# Nanobody substitutions against a Cupriavidus HPt domain-containing protein

The surface this nanobody covers is mostly helical: one long stretch of the target, with its mix of charged and hydrophobic side chains, and a shorter one near the N-terminus. The target is an HPt domain-containing protein from Cupriavidus, and the sequence may represent just one domain. All structures and effects described here come from computation, not experiment.

Target: MEHLIRVQNDYDRQVLAWLRGRIGDAALQSAVHRLAGPRKPYLSTLCRSLGIRPPSRRQFAAETARIHRAVGDSYLARIREILAKAPAQEAQRQ

Starting nanobody: QVQLQESGGGLVQAGGSLRLSCAASGRTSSINNMGWFRQAPGTEREFVAAISLSLNTTYYADSVKGRFTISIDKAKNTVYLQMNSLKPEDTAVYYCAAEVSPLSGGRYDYWGQGTQVTVSS

Backbone model:
């Protein structure tokens, strides 16, 4: 899709991925074709033409933080499982 | 109460491609994000990729960026991991996982059984 749409930064990549999931690639390609012009459309122009307001930078950042926390908490849960299987004398020391 | 079923693992030559699938069933409306982890013998389980179901945004470990692509078919409740340019270092058991809120503590509580990926030189 980046071959058809102007993507300039990480936020644009996030919006494009979100938009692809929301309407699908076929509908997105059709929307690009309806925007007659000599250059790749900006993602903001495409969203406006579709009547769609993308999530904000803050919404994406909050979701990224939630996923990073989930990954970290899963790692900690795994460590607790390993420690719970350790000999009782070592577990009791702490 | 979520069940995850993985498929698509196998043996492939270095430089080759595989696509893993993870079908979710049960209370799938409570899933916030789904991801892939992997574990090779003698190593700790490591994060590979995740996708947010609400924002459809993707996240990758640095070791797989540019080679792996996570995607979702929401109609099938199925998450895919397209693995291209595979290296022997990618050899591992790949696990699908789901993070379920609001009371999970923000961790991955549901796991698939794992599917073996073996990349030969």
């Amino acid at each position: 899709m980046e071959h058809l749409i102007r993507v300039q930064n990480d936020y644009d990549r996030q919006v494009l991925a979100w938009l692809r999931g929301r309407i699908g690639d076929a509908a997105l390609q059709s929307a690009v074709h309806r925007l007659a012009g000599p250059r790749k459309p900006y993602l903001s122009t495409l969203c406006r033409s579709l009547g769609i307001r993308p999530p904000s930078r803050r919404q994406f950042a909050a979701e990224t933080a939630r996923i990073h926390r989930a990954v970290g908490d899963s790692y900690l849960a795994r460590i607790r499982e390993i420690l719970a299987k350790a000999p009782a004398q070592e577990a009791q020391r702490q | 109460q979520v069940q995850l079923q993985e498929s698509g693992g196998g043996l492939v030559q270095a430089g080759g491609s595989l696509r893993l699938s993870c079908a979710a069933s049960g209370r799938t409306s409570s899933i916030n994000n789904m991801g892939w982890f992997r574990q090779a013998p003698g190593t700790e389980r490591e994060f590979v990729a995740a996708i947010s179901l609400s924002l459809n945004t993707t996240y990758y470990a640095d070791s797989v960026k540019g080679r792996f692509t996570i995607s979702i078919d929401k109609a099938k409740n199925t998450v895919y991991l397209q693995m291209n340019s595979l290296k022997p270092e990618d050899t591992a058991v790949y696990y699908c996982a789901a993070e379920v809120s609001p009371l999970s503590g923000g961790r991955y509580d549901y796991w698939g059984q794992g599917t073996q990926v073996t990349v030969s030189s």

Numbering runs sequentially along each chain and follows no antibody scheme. Every substitution is in the nanobody, and each mutant is built on, and compared with, the best design so far.

## Ser52Val

Ser52Val, in CDR2, is predicted to diminish binding sharply. The serine lies against the target's Glu63 and hydrogen-bonds to it, while the mutant has no reliable pose. Valine probably fails because it places a branched, nonpolar group beside a carboxylate that needs a donor.

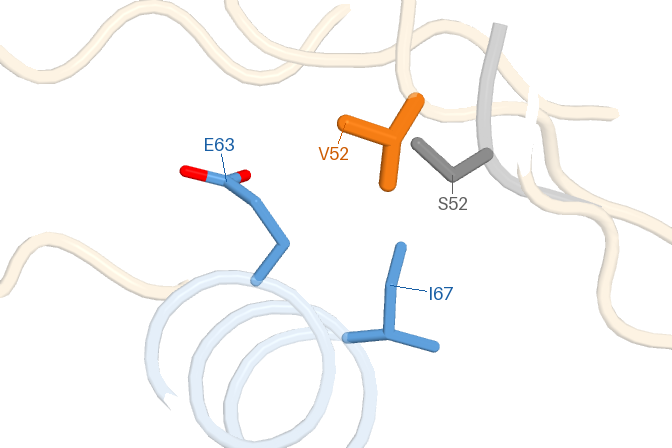
Ser52Val near Glu63 and Ile67, with the old side chain gray, the new one orange and the target's residues blue. Only one of the repeated predictions is pictured each time, with dashes for its possible hydrogen bonds; the discussion ignores those that don't recur across predictions.

## Glu99Arg

Glu99Arg brings a large predicted loss. This CDR3 glutamate forms a salt bridge with the target's Arg66. Reversing the charge would set two arginines face to face, a likely reason why the model cannot place the mutant with confidence.

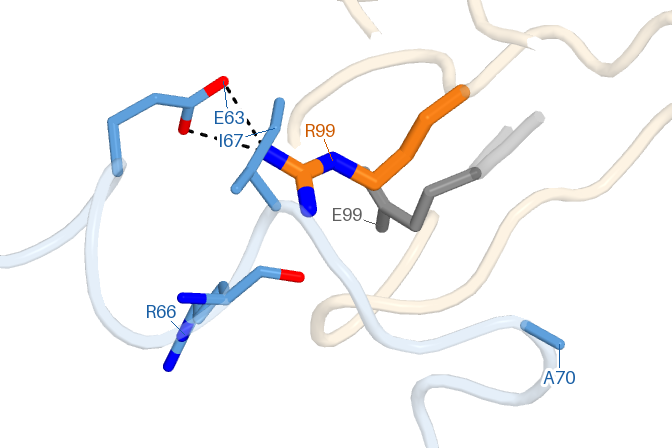
Glu99Arg with the target's Glu63, Arg66, Ile67 and Ala70.

## Tyr108Leu

With Tyr108Leu, in CDR3, predicted affinity is far lower. The tyrosine rests on the target's Ala70, Val71 and Ser74, and makes a backbone hydrogen bond with Ser74. Leucine yields no dependable pose, suggesting that hydrophobicity alone cannot replace a broad, flat ring here.

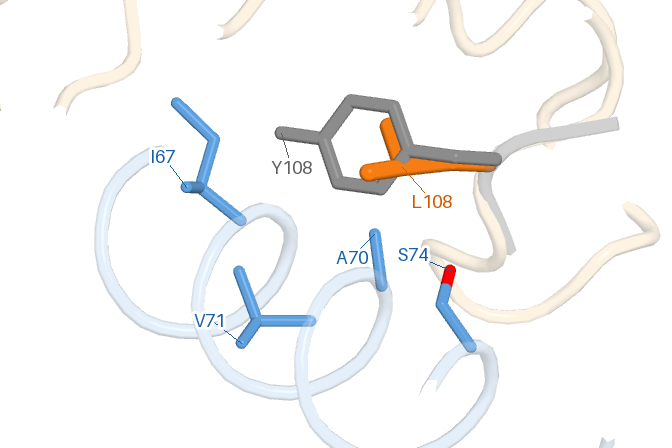
Tyr108Leu, laid onto the earlier design's pose, with the target's Ile67, Ala70, Val71 and Ser74.

## Leu55Val

Leu55Val is also a large predicted loss. From CDR2, the leucine reaches the target's Pro55, Phe60 and Glu63. The valine mutant's position is uncertain, and its shorter side chain may be unable to span this largely hydrophobic patch.

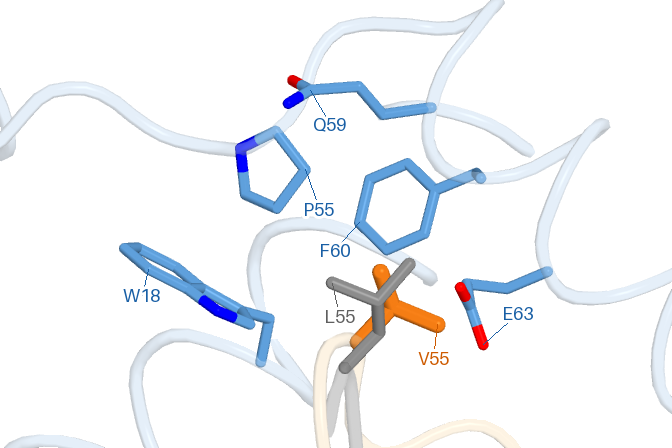
Leu55Val with the target's Trp18, Pro55, Gln59, Phe60 and Glu63.

## Asn33Ser

Asn33Ser, in CDR1, is predicted to boost binding. The asparagine sits against the target's Ile67, whereas the serine only grazes Arg66. Elsewhere, framework Phe47 gains contact with the target's Tyr75, framework Phe37 leaves the target's Val71, and the nanobody's Arg107 is no longer close to the like-charged target Arg80.

Removing a polar amide from a hydrophobic neighbor may let the nanobody settle more comfortably, though the contacts do not establish the cause. This mutant becomes the best design so far, and Ser33 is carried forward.

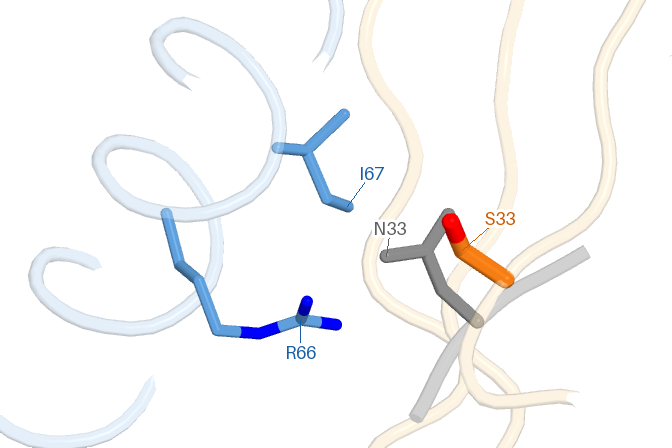
Asn33Ser with the target's Arg66 and Ile67.

## Asp109Ser

Predicted affinity drops steeply with Asp109Ser. Neither side chain at this CDR3 position touches the target consistently, yet the pose shifts and the nanobody's Phe47 loses a backbone hydrogen bond with the target's Tyr75. Direct contacts offer no explanation; the aspartate may help hold CDR3 in shape.

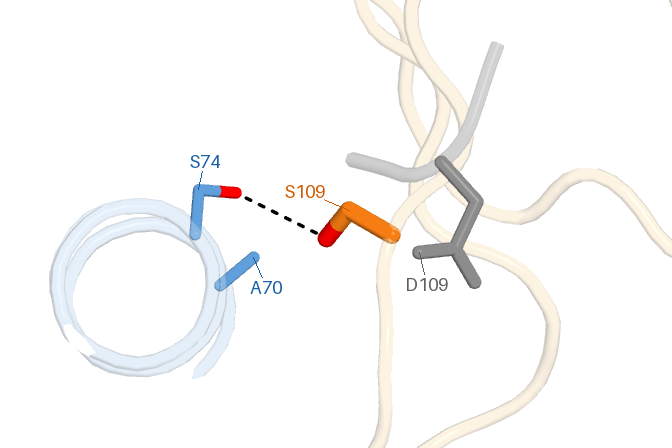
Asp109Ser with the target's Ala70 and Ser74.

## Gly106Ala

Gly106Ala leaves predicted affinity essentially unchanged. This CDR3 glycine skims the target's Ala70 and Asp73, and alanine adds only a faint touch on Arg69. Other contacts reshuffle: the nanobody's Phe37 replaces Phe47 against the target's Tyr75, for example, and its Tyr59 gains a hydrogen bond to the target's Thr64 while leaving His68. The methyl group seems to fit without contributing, and glycine stays.

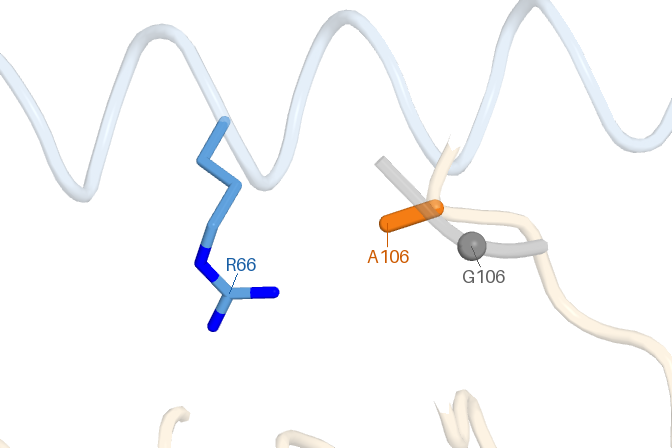
Gly106Ala with the target's Arg66.

## Ser52Val on the Ser33 background

In this setting, Ser52Val is predicted to diminish binding greatly. The serine still hydrogen-bonds to the target's Glu63, and valine again leaves the complex without a trustworthy pose. The same result on two backgrounds supports the need for a small polar side chain.

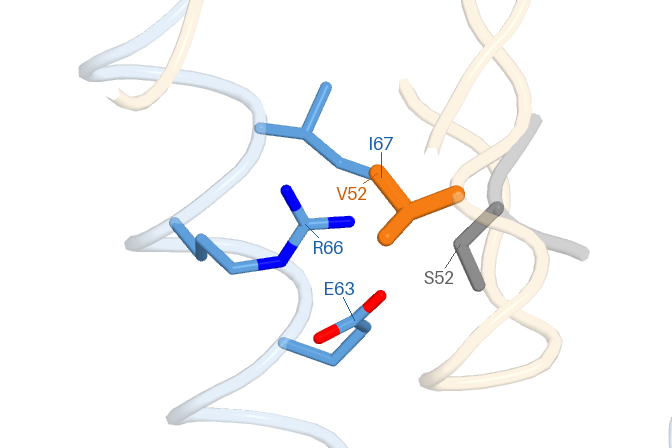
Ser52Val, laid onto the earlier design's pose, with the target's Glu63, Arg66 and Ile67.

## Glu99Lys

For Glu99Lys, predicted affinity is much lower. Lysine cannot form the glutamate's salt bridge with the target's Arg66, and no clear binding arrangement emerges. As with arginine, repulsion between positive charges is the likely cause.

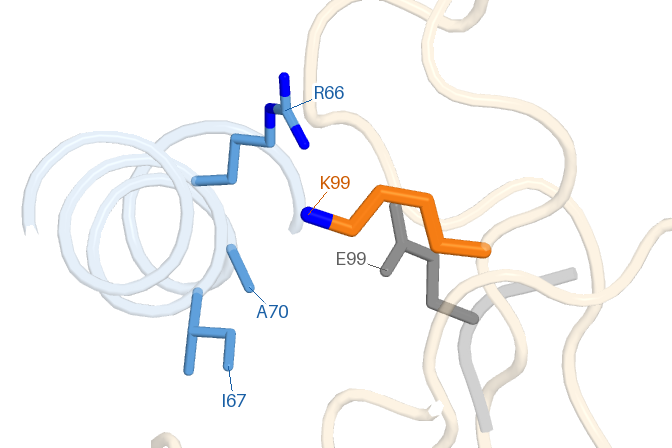
Glu99Lys with the target's Arg66, Ile67 and Ala70.

## Asn32Asp

Asn32Asp, in CDR1, gives a large predicted loss. The asparagine only brushes the target's Arg66, and the aspartate mutant cannot be placed reliably. An acid near an arginine might look attractive, but proximity does not guarantee a salt bridge. This light contact leaves the size of the loss unexplained.

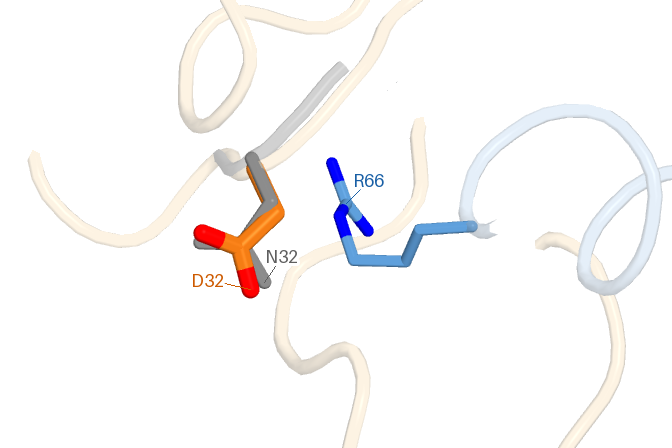
Asn32Asp, laid onto the earlier design's pose, with the target's Arg66.

## Leu55Tyr

Leu55Tyr produces a predicted gain. On this background the leucine contacts the target's Trp18, Pro55, Phe60 and Glu63; tyrosine keeps the last three and trades Trp18 for Gln59. Its CDR2 neighbors also engage more, with Asn56 meeting the target's Gly21 and Thr57 meeting Gln14 and Phe60. Against that, the nanobody loses Ser54's hydrogen bond to Glu63, Phe47's packing against Tyr75 and Tyr59's contact with His68.

Taken with the valine result, this suggests that the patch rewards reach and surface area, and a ring with a polar tip suits its mixed character. The mutant is now the best design so far, carrying both Ser33 and Tyr55.

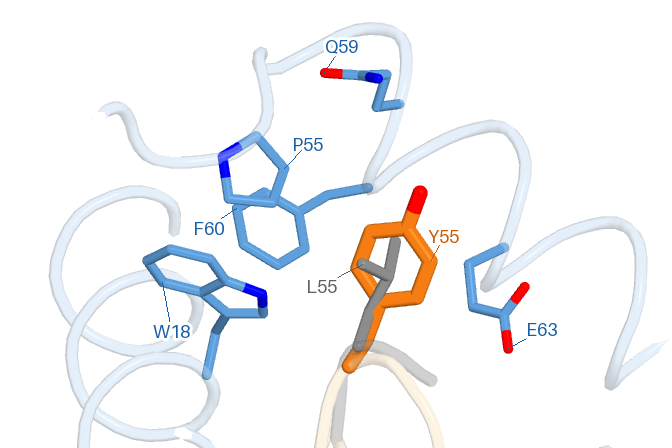
Leu55Tyr with the target's Trp18, Pro55, Gln59, Phe60 and Glu63.

## Glu99Gln

Glu99Gln makes no appreciable difference to predicted affinity. The salt bridge with the target's Arg66 becomes a hydrogen bond, and the contact with Ala70 drops away. A negative charge therefore seems optional, provided the side chain can accept a hydrogen bond from the arginine, which lysine and arginine cannot. Glutamate is retained.

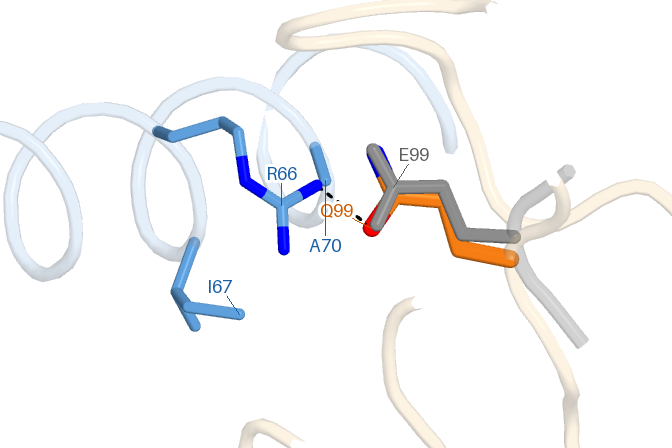
Glu99Gln with the target's Arg66, Ile67 and Ala70.

## Tyr108Lys

Tyr108Lys is predicted to diminish binding severely. The tyrosine's contacts with the target's Ala70, Val71 and Ser74 vanish, and lysine finds no steady partner. The pose shifts, also separating the nanobody's Phe47, Thr57 and Tyr59 from the target's Tyr75, Gln14 and Thr64, respectively. With neither leucine nor lysine able to stand in, the ring appears to anchor CDR3 on the helix.

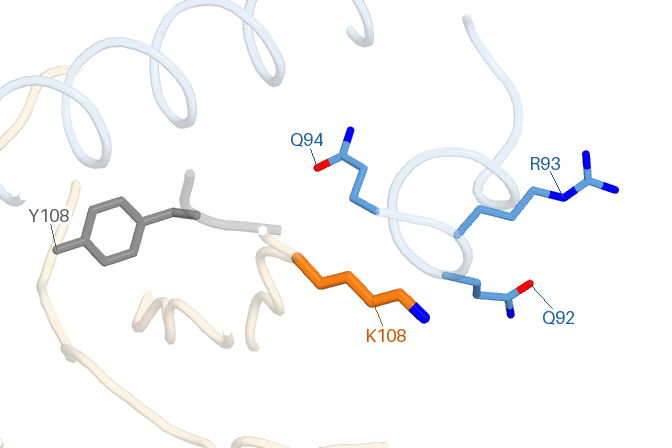
Tyr108Lys, with the old binder laid onto the new pose, alongside the target's Gln92, Arg93 and Gln94.

## Arg107Gly

A large predicted loss follows Arg107Gly. This CDR3 arginine leans on the target's Asp73, without a defined salt bridge, and the glycine mutant has no convincing pose. Losing the long, positive side chain may matter, as may the extra flexibility of a glycine next to Gly105 and Gly106.

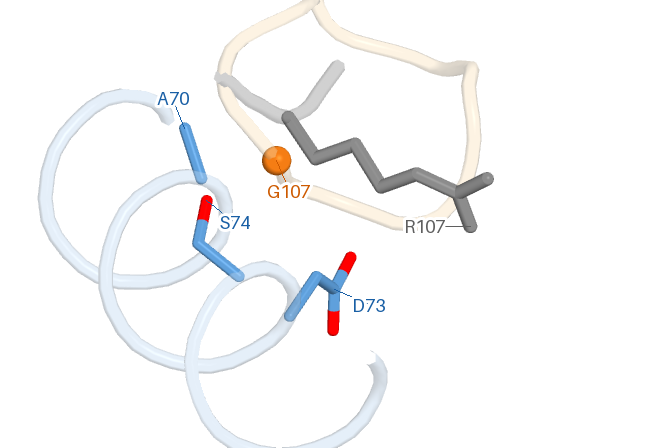
Arg107Gly, laid onto the earlier design's pose, with the target's Ala70, Asp73 and Ser74.

## Asn56Gly

Asn56Gly makes predicted affinity far lower. The asparagine hydrogen-bonds to the backbone of the target's Ala17 and nestles against Ala17 and Gly21, whereas glycine keeps only a trace of contact with Ala17. The pose moves, and the nanobody's Tyr59 loses its hydrogen bond to the target's Thr64. Small target residues leave the helix backbone accessible, and the amide probably uses that opening to pin CDR2.

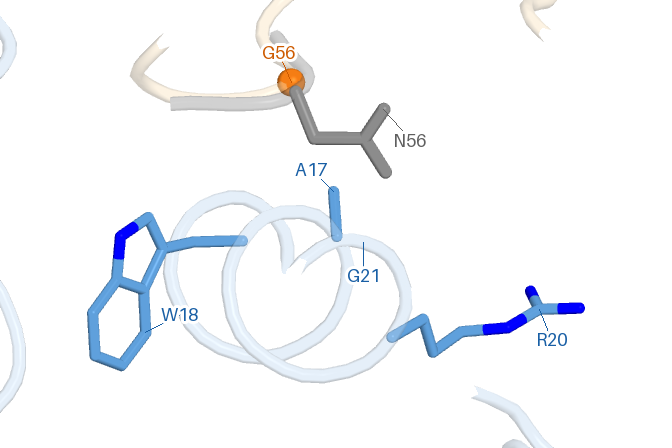
Asn56Gly with the target's Ala17, Trp18, Arg20 and Gly21.

## Gly106Lys

With Gly106Lys, predicted affinity stays about level. Like glycine, lysine only grazes the target's Arg69, Ala70 and Asp73, and it forms no salt bridge with the aspartate. The side chain probably points toward solvent, and it is not carried forward.

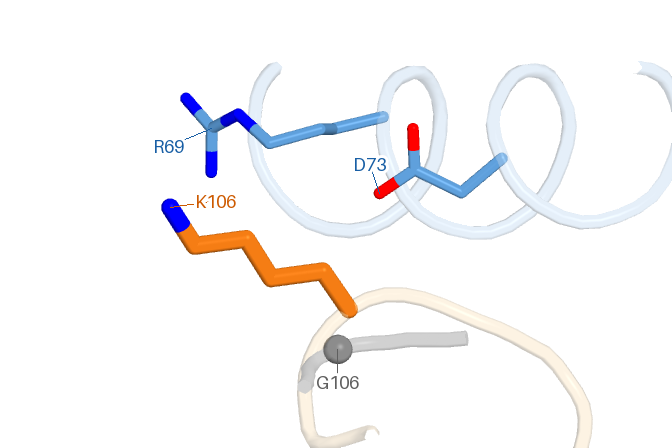
Gly106Lys with the target's Arg69 and Asp73.

## Gly106Tyr

Gly106Tyr is neither a predicted gain nor a predicted loss. The ring has the same glancing contact as glycine with the target's Arg69, Ala70 and Asp73. Framework Arg45 picks up the target's Arg78, while the nanobody loses Tyr59's hydrogen bond to Thr64 and Glu99's contact with Ala70. Bulk seems to add little where it has no surface to lie on, and glycine remains.

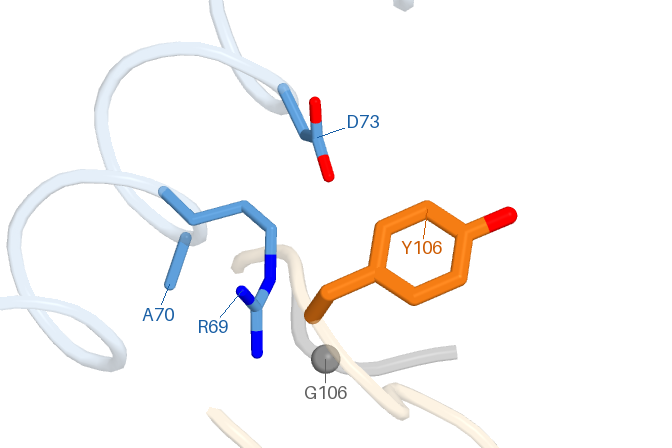
Gly106Tyr with the target's Arg69, Ala70 and Asp73.

## The resulting design

The best design overall is Asn33Ser + Leu55Tyr. Its predicted affinity is far higher than that of the starting nanobody, and its interface is modelled with confidence.

Final nanobody: QVQLQESGGGLVQAGGSLRLSCAASGRTSSINSMGWFRQAPGTEREFVAAISLSYNTTYYADSVKGRFTISIDKAKNTVYLQMNSLKPEDTAVYYCAAEVSPLSGGRYDYWGQGTQVTVSS

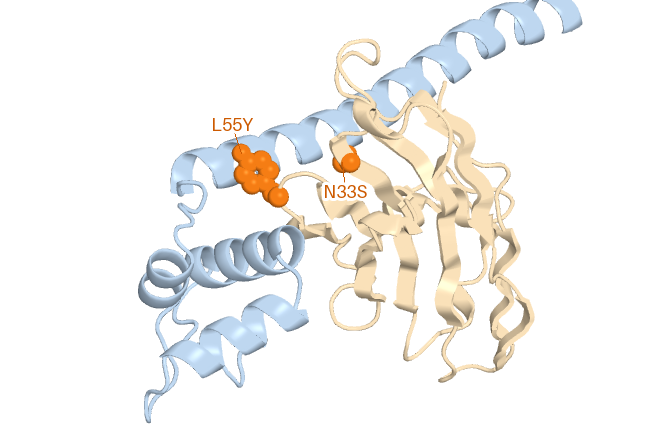
The whole final complex, with the target pale blue, the nanobody pale orange and the Asn33Ser + Leu55Tyr side chains as orange spheres.

## What this target wants from a binder

In CDR2, the predictions favor a small hydrogen-bond donor at 52 for the target's Glu63, a large side chain at 55 over Pro55 and Phe60 (tyrosine is the best of those tried), and an amide at 56 for the backbone of Ala17. In CDR3, they favor glutamate or glutamine at 99 facing the target's Arg66, arginine at 107 beside Asp73, and an aromatic ring at 108 across Ala70, Val71 and Ser74. The nanobody's Phe47, Thr57 and Tyr59 also contribute contacts, but are untested by substitution.

At the margins, serine is preferred to asparagine at nanobody position 33, and position 106 accepts small, charged or aromatic side chains with no predicted benefit. The predictions argue against a positive charge at 99, valine at 52 or 55, glycine at 56 or 107, and leucine or lysine at 108. They also favor keeping the nanobody's Asn32 and Asp109, where even modest substitutions bring large predicted losses despite little or no direct contact.